Scientist: One arginine on a helix of the target meets a tyrosine, a leucine and two aspartates from our nanobody. The target is an antitoxin Xre/MbcA/ParS-like toxin-binding domain-containing protein from Micrococcaceae.

Target sequence: MGGSIPESVWAGIEAEFTLPSLDQVRSRITSSVADPEPVMRELVRVFIGEGTFCPGFQFLRNGGLNPAVTDLFKRALDLKIPHNYFAAWMVTASTDLDGGRPVDLINDAGGLLAALEVFARR

Starting nanobody: QVQLQESGGGSVQAGGSLKLSCAASGRTISDYDMGWFRQAPGQDREFVATISWRGSTFYADSVKGRFTISRDNAKNTGYLQMNSLKPEDTAVYYCAAGYLLGYADGDDFDYWGQGTQVTVSS

Backbone model:
């Protein structure tokens, strides 16, 4: 697991899912709940240039966090997968998933955990 | 506090073009995402297009290739160029601004305009 993440990955995430800054997420969450910090602590973050951003695939339409995504991210951290590689993996088609992307298969927790462990060994 | 005002609506024959404007006042909106939505009588409000604060665009399938969303941050204004208009495009068009989380076609915007009527006759 190495090399830089192509800018096209970030552009794709932004176009399909949004890619708000950490400050934009805090602002939006604060308008909806009294205490944003529990949500803020669980966010999937990526680091692009000098900024911190939150890939939009982690949010449900009701504005909450998707636990299928945040639980998978916690496992990725346990496996020492860097934040940016996890986000790229989420949106990249893989033969380990029969040509699917993890983001499109998020309801298959067991299958994704197995694929994540394979990804971590590379 | 942000006020949004749409303009540029009106009546046009099928195949014609219109350009809608969404002027913002109260504060600079250059760090907001902007969107256009529409609502025909008796129907739910429908997503049309979004443009992120970084300039990424996303379109509903029904308008892709015919409509172009843009923004001019120096004028604090968003735009929707509508070409090849069809009677099915008849609706009140709403501009929106805020921070989108998770869905490029999301409607969870902080600020909304009052709408401008677009009528396309056959």
């Amino acid at each position: 697991m190495g090399g830089s993440i192509p800018e096209s990955v970030w552009a794709g995430i932004e176009a399909e899912f949004t890619l708000p800054s950490l400050d934009q997420v805090r602002s939006r969450i604060t308008s909806s709940v009294a205490d944003p910090e529990p949500v803020m602590r669980e966010l999937v973050r990526v680091f692009i240039g000098e900024g911190t951003f939150c890939p939009g695939f982690q949010f449900l339409r009701n504005g909450g966090l998707n636990p299928a995504v945040t639980d998978l991210f916690k496992r990725a951290l346990d496996l020492k997968i860097p934040h940016n590689y996890f986000a790229a993996w989420m949106v990249t088609a893989s033969t380990d998933l029969d040509g699917g992307r993890p983001v499109d298969l998020i309801n298959d927790a067991g299958g994704l955990l197995a694929a994540l462990e394979v990804f971590a060994r590379r | 506090q942000v006020q949004l005002q749409e303009s540029g609506g009106g009546s046009v024959q099928a195949g014609g073009s219109l350009k809608l404007s969404c002027a913002a006042s109260g504060r600079t909106i250059s760090d907001y995402d902007m969107g256009w939505f529409r609502q025909a009588p008796g129907q739910d409000r429908e997503f049309v297009a979004t443009i992120s604060w970084r300039g990424s665009t996303f379109y509903a399938d029904s308008v892709k290739g015919r409509f172009t969303i843009s923004r001019d941050n120096a004028k604090n204004t968003g735009y929707l160029q509508m070409n090849s208009l069809k009677p099915e495009d008849t609706a009140v068009y709403y501009c929106a601004a805020g921070y989108l989380l998770g869905y490029a076609d999301g409607d969870d915007f902080d600020y909304w305009g009052q709408g401008t009527q677009v009528t396309v006759s056959s």

How do they fit together?

Colleague: That arginine is the target's R28, numbering each chain sequentially rather than by an antibody scheme. The nanobody's CDR3 loop reaches across it to the target's T18, P20 and F59 through R61, while CDR2 meets the target's E14 and Q24. All structures and outcomes here are predicted, not measured, and real binding may differ. Each variant is compared with the template, the best design so far.

Scientist: Take W53Y+L100W. In the nanobody's CDR2, W53 hydrogen-bonds to the target's Q24 and rests against it and the target's F53. In CDR3, L100's backbone bonds to the target's T18. What does the pair do to binding?

Colleague: Predicted binding becomes much weaker, and the nanobody cannot be placed reliably. Tyrosine may cover less surface, or tryptophan may crowd CDR3; the two effects cannot be separated.

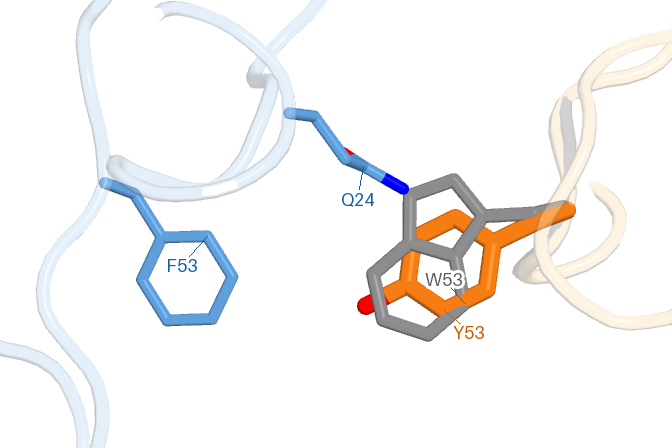
W53Y overlaid on the template's pose near the target's Q24 and F53, with the old side chain gray, the new one orange and target residues blue. In every panel, a dashed line is a polar contact in that particular model; only those that persist from model to model count as bonds in the text.

Scientist: Y99K+L101F changes two CDR3 residues. Y99 lies against the target's Q24, S27 and R28, and L101 nestles among its P20, V25, R28 and F59. Does the variant bind more or less avidly?

Colleague: Far less avidly, the prediction suggests, with no dependable binding arrangement. Lysine could be repelled by R28, and phenylalanine could be too bulky for the leucine's niche.

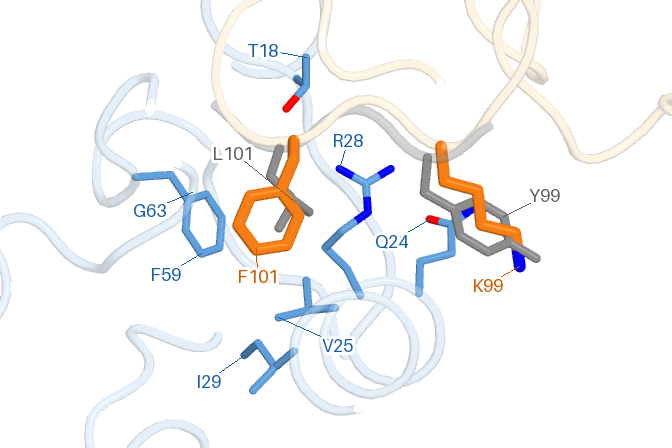
Y99K+L101F with the target's Q24, V25, R28 and F59.

Scientist: Y99L+Y103V replaces that same tyrosine and another in CDR3, which leans on the target's L60 and R61. How would you describe the impact?

Colleague: Strongly negative in the prediction, which leaves the complex uncertain. Both tyrosines meet arginines, whose flat charged ends pair well with aromatic rings, so losing either ring might matter.

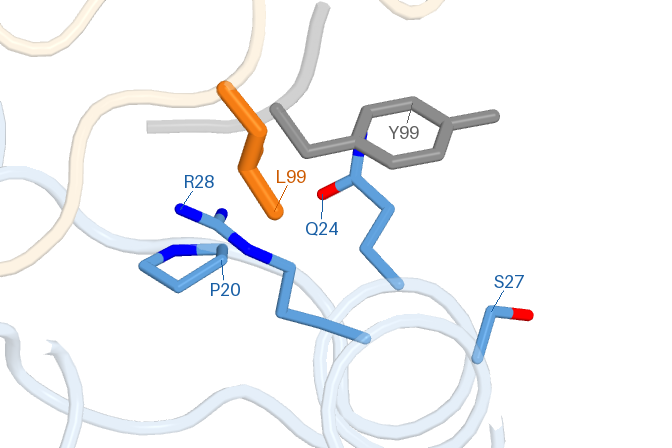
Y99L beside the target's Q24, S27 and R28.

Scientist: What consequence does Y99R have alone, replacing the ring against the target's Q24, S27 and R28?

Colleague: Binding is expected to weaken, and the placement is again unreliable. A positive charge beside R28 is probably a poor trade for a ring.

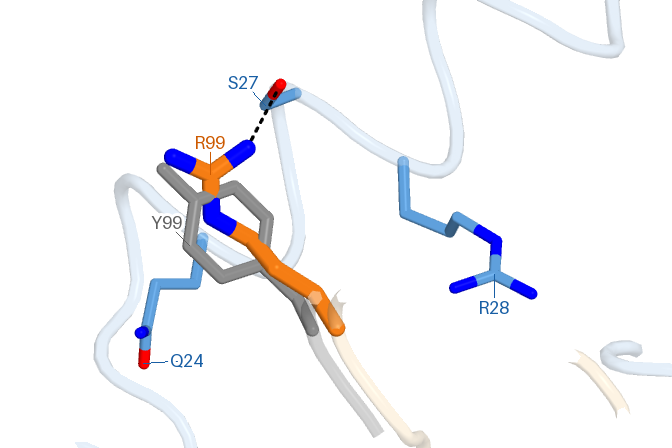
Y99R near the target's Q24, S27 and R28.

Scientist: Y103F removes just the hydroxyl from the ring on the target's L60 and R61. More avid or less?

Colleague: Much more avid, as modelled, so this becomes the template. F103 keeps both neighbours and also reaches the target's F59. The ring may settle better on this partly hydrophobic loop, though that is a small change to explain so large a gain.

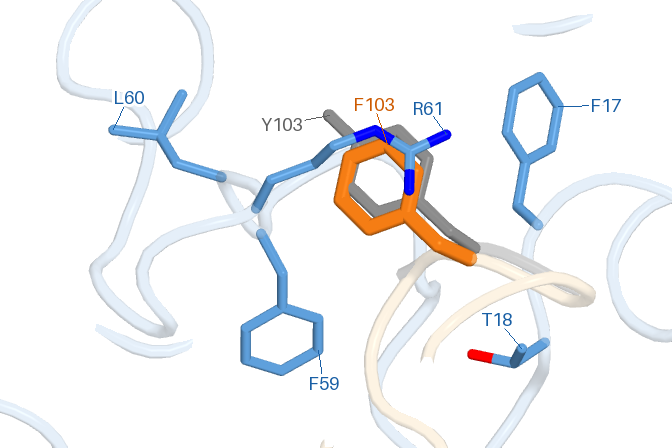
Y103F with the target's F59, L60 and R61.

Scientist: How does L101T affect binding, given the leucine's place among the target's P20, V25, R28 and F59?

Colleague: Very negatively, by the prediction, and no trustworthy complex emerges. Threonine is shorter and polar, so it probably underfills a greasy recess while burying a hydroxyl.

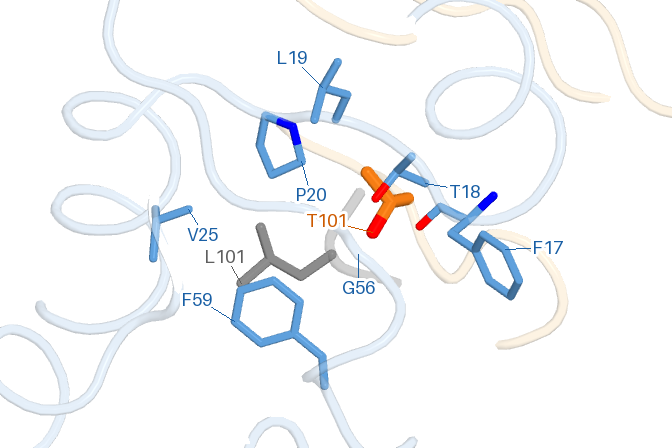
L101T overlaid on the template's pose, near the target's P20, V25 and F59.

Scientist: F103N puts an amide where the ring meets the target's F59, L60 and R61. What follows for binding?

Colleague: Computed binding becomes much weaker, without a clear docking position. Asparagine presumably lacks the broad, flat surface needed to cover that loop.

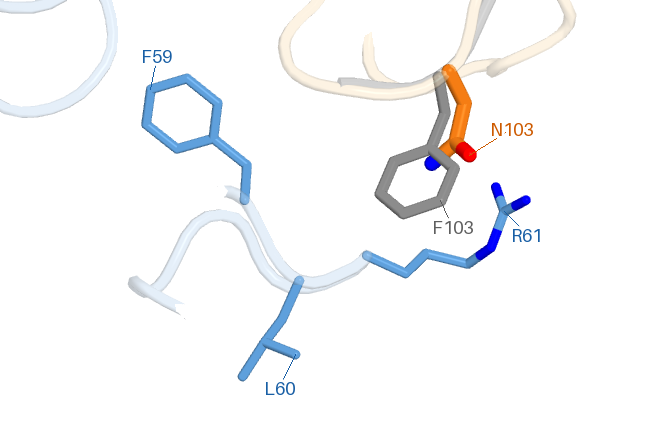
F103N beside the target's F59, L60 and R61.

Scientist: In CDR2, R54 rests against the target's E14, though the starting design's salt bridge between them is absent in this template. After R54L, is binding more or less avid?

Colleague: More avid, it seems from the prediction, and L54 joins F103 in the template. Leucine rests against E14 too, so the contacts don't explain the gain. They do suggest that a positive charge is dispensable here.

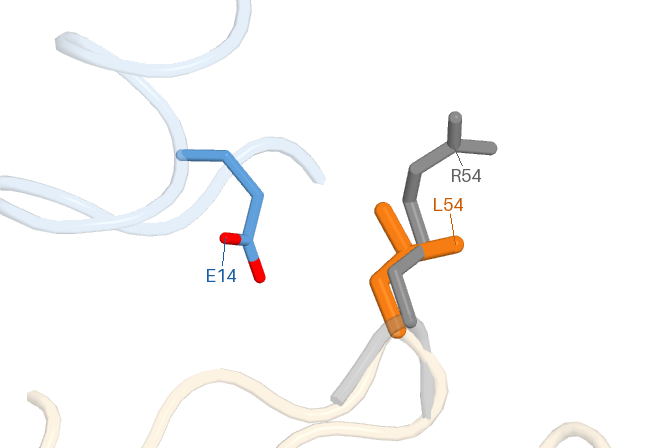
R54L next to the target's E14.

Scientist: The nanobody's L100 now only grazes the target's T18 and P20. What is the impact of L100F?

Colleague: Strongly negative, the modelling indicates. The nanobody sits differently, with F100 just brushing the target's R61. Despite its light contact, leucine may help shape CDR3 in a way the ring cannot.

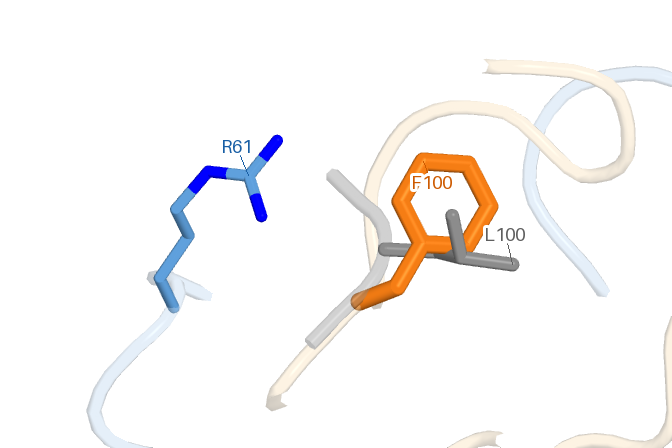
L100F near the target's R61, with the template overlaid on the variant's pose.

Scientist: Consider S56T+A104Y. S56 in CDR2 hydrogen-bonds to the target's E14, and A104 in CDR3 hardly reaches its T18. What happens to binding?

Colleague: Predicted binding becomes stronger, and both substitutions enter the template. T56 preserves the bond to E14. Y104 hydrogen-bonds to E14's side chain and backbone and lies against the target's A15 and T18. Filling that space is a plausible reason, but neither substitution is tested alone.

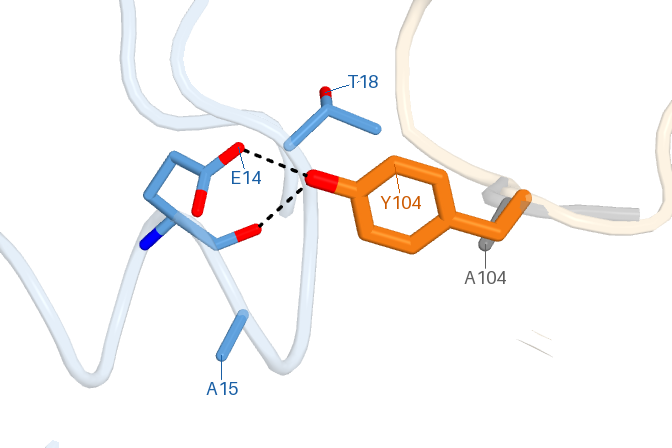
A104Y with the target's E14, A15 and T18.

Scientist: L100E puts an acid at that light contact with the target's T18 and P20. Does the nanobody bind more or less avidly?

Colleague: Much less avidly, as computed. E100 only skims T18, P20 and R28, forming no salt bridge, and the nanobody's D110 loses a hydrogen bond to the target's S31. An unpaired charge may unsettle an already acidic CDR3.

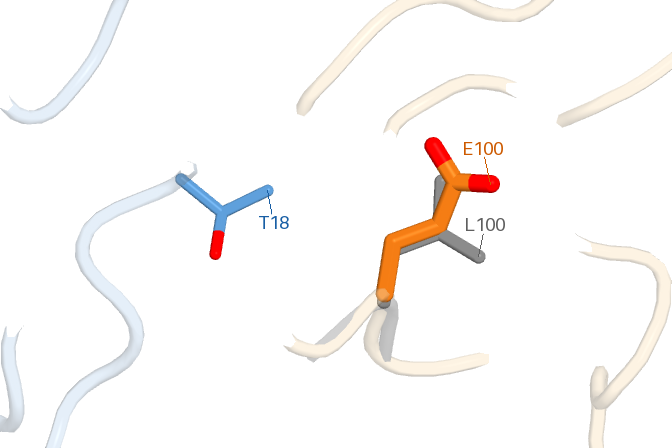
L100E beside the target's T18.

Scientist: In L54Y+G102A, the leucine lies against the target's E14, and the CDR3 glycine's backbone bonds to its T18. How would you describe the effect?

Colleague: Very negative, most likely, since the prediction finds no convincing fit. Glycine allows backbone angles and close approaches that alanine resists, but the bulkier tyrosine could equally be responsible.

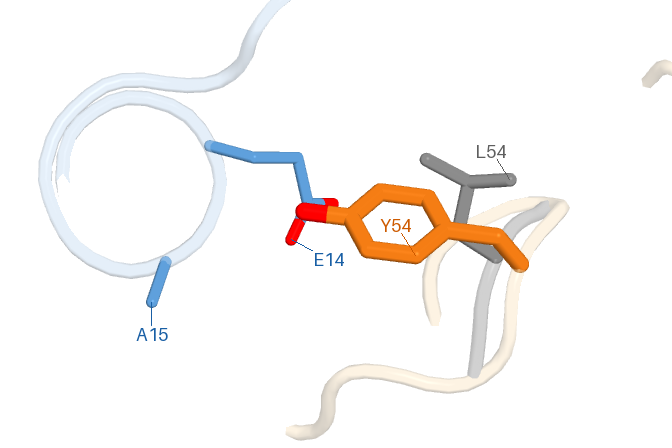
L54Y overlaid on the template's pose, near the target's E14 and A15.

Scientist: Y99E+Y104F changes the ring on the target's Q24, S27 and R28, and the one that bonds to its E14 and covers A15 and T18. What is the consequence?

Colleague: Binding is predicted to become much weaker, with the nanobody's position in doubt. Glutamate might complement R28's charge but gives up the ring, and phenylalanine has no hydroxyl to offer E14. Either loss could account for it.

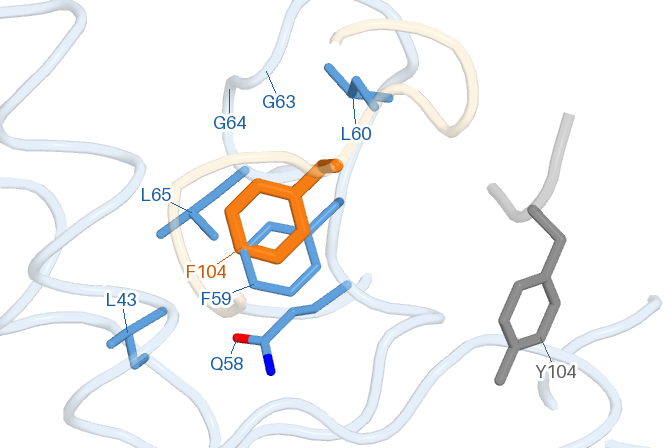
Y104F overlaid on the template's pose, with the target's Q58, F59, L60 and L65.

Scientist: F103Y restores the hydroxyl. In this template, F103 contacts the target's L60 and R61. More avid or less?

Colleague: Apparently neither; predicted binding looks about the same, and F103 stays. Y103 keeps both contacts and hydrogen-bonds to the backbone of the target's F59. So phenylalanine's earlier advantage may depend on the rest of the design.

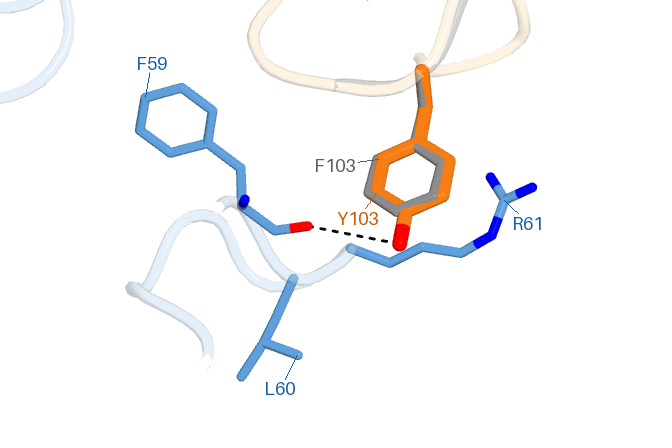
F103Y with the target's F59, L60 and R61.

Scientist: And the impact of F103L, which puts a non-aromatic hydrophobe against the target's L60 and R61?

Colleague: Strongly negative, according to the prediction. L103 touches R61 but loses L60. Hydrophobicity alone seems insufficient; a ring probably has the breadth to span both.

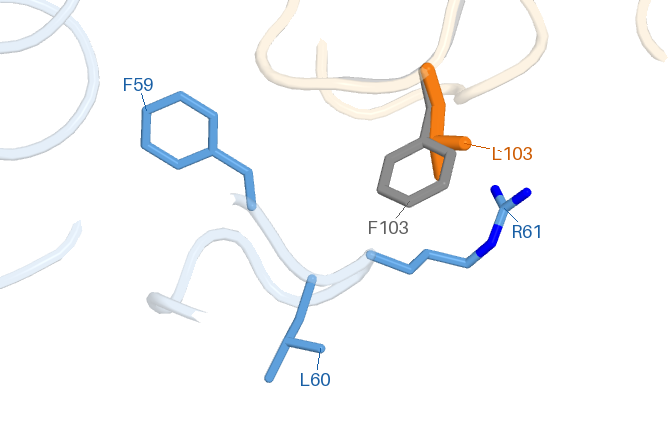
F103L near the target's F59, L60 and R61.

Scientist: Y99A+L101I trims the ring on the target's Q24, S27 and R28, and reshapes the leucine among its P20, V25, R28 and F59. What does that do?

Colleague: Modelled binding becomes weaker. I101 keeps the leucine's neighbours, while A99 touches Q24 and bonds to R28 through its backbone. The nanobody's W53 loses its packing against Q24, and its D110 loses both the salt bridge to R28 and the bond to the target's S31. Removing the ring may loosen this region, though isoleucine could contribute.

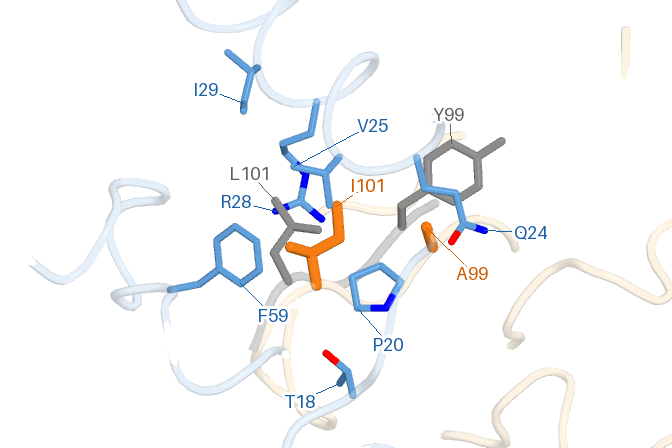
Y99A+L101I with the target's P20, Q24, V25, R28 and F59.

Scientist: L54R returns arginine where leucine rests on the target's E14. Is binding more or less avid?

Colleague: Neither, it appears; computed binding hardly changes, and L54 stays. R54 lies against E14 without a salt bridge. Leucine's earlier edge therefore seems to depend on context.

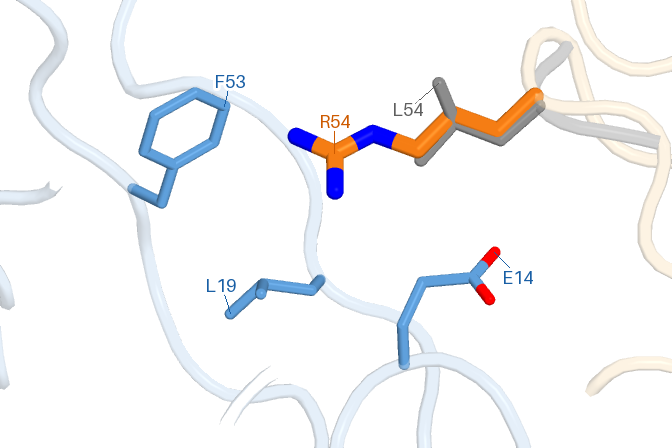
L54R beside the target's E14, L19 and F53.

Scientist: L101V shortens the side chain among the target's P20, V25, R28 and F59. How would you describe its impact?

Colleague: Very negative, as predicted. V101 no longer reaches V25. The nanobody's Y99 gains a backbone bond to R28, but its D31 in CDR1 loses one to the target's Q24. Like threonine, valine is probably too short to fill the recess.

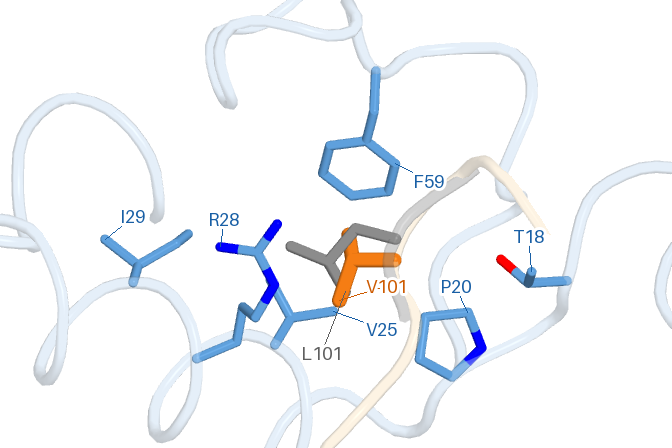
L101V with the target's P20, V25, R28 and F59.

Scientist: Which design comes out best overall?

Colleague: The one carrying R54L+S56T+Y103F+A104Y. It is predicted to bind far better than the start, with a confidently modelled interface.

Its sequence: QVQLQESGGGSVQAGGSLKLSCAASGRTISDYDMGWFRQAPGQDREFVATISWLGTTFYADSVKGRFTISRDNAKNTGYLQMNSLKPEDTAVYYCAAGYLLGFYDGDDFDYWGQGTQVTVSS

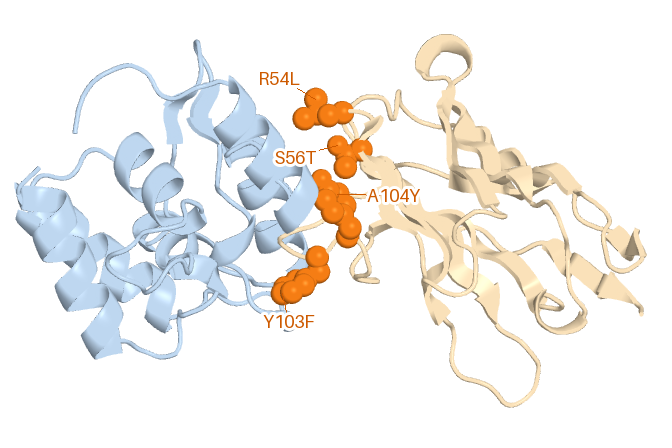
The final complex, with the target pale blue, the nanobody pale orange and side chains that differ from the start as orange spheres.

Scientist: What does this target want from a binder?

Colleague: The predictions favor an interface carried mainly by CDR3. They favor leucine at the nanobody's 101, filling the recess formed by the target's P20, V25, R28 and F59. They also favor rings against both target arginines: tyrosine at 99 for R28, and phenylalanine or tyrosine at 103 for L60 and R61. The nanobody's D108 and D110 form salt bridges with R28, and its D105 with R61, though none of these is varied.

Around the target's E14, the best design offers hydroxyls from S52, T56 and Y104, and position 54 takes leucine or arginine. W53 and G102 seem prudent to keep, although each is changed only alongside another substitution.

The predictions disfavor a shorter side chain at 101, a non-aromatic one at 103, a positive charge at 99, and a ring or an acid at 100, even though the leucine there scarcely meets the target.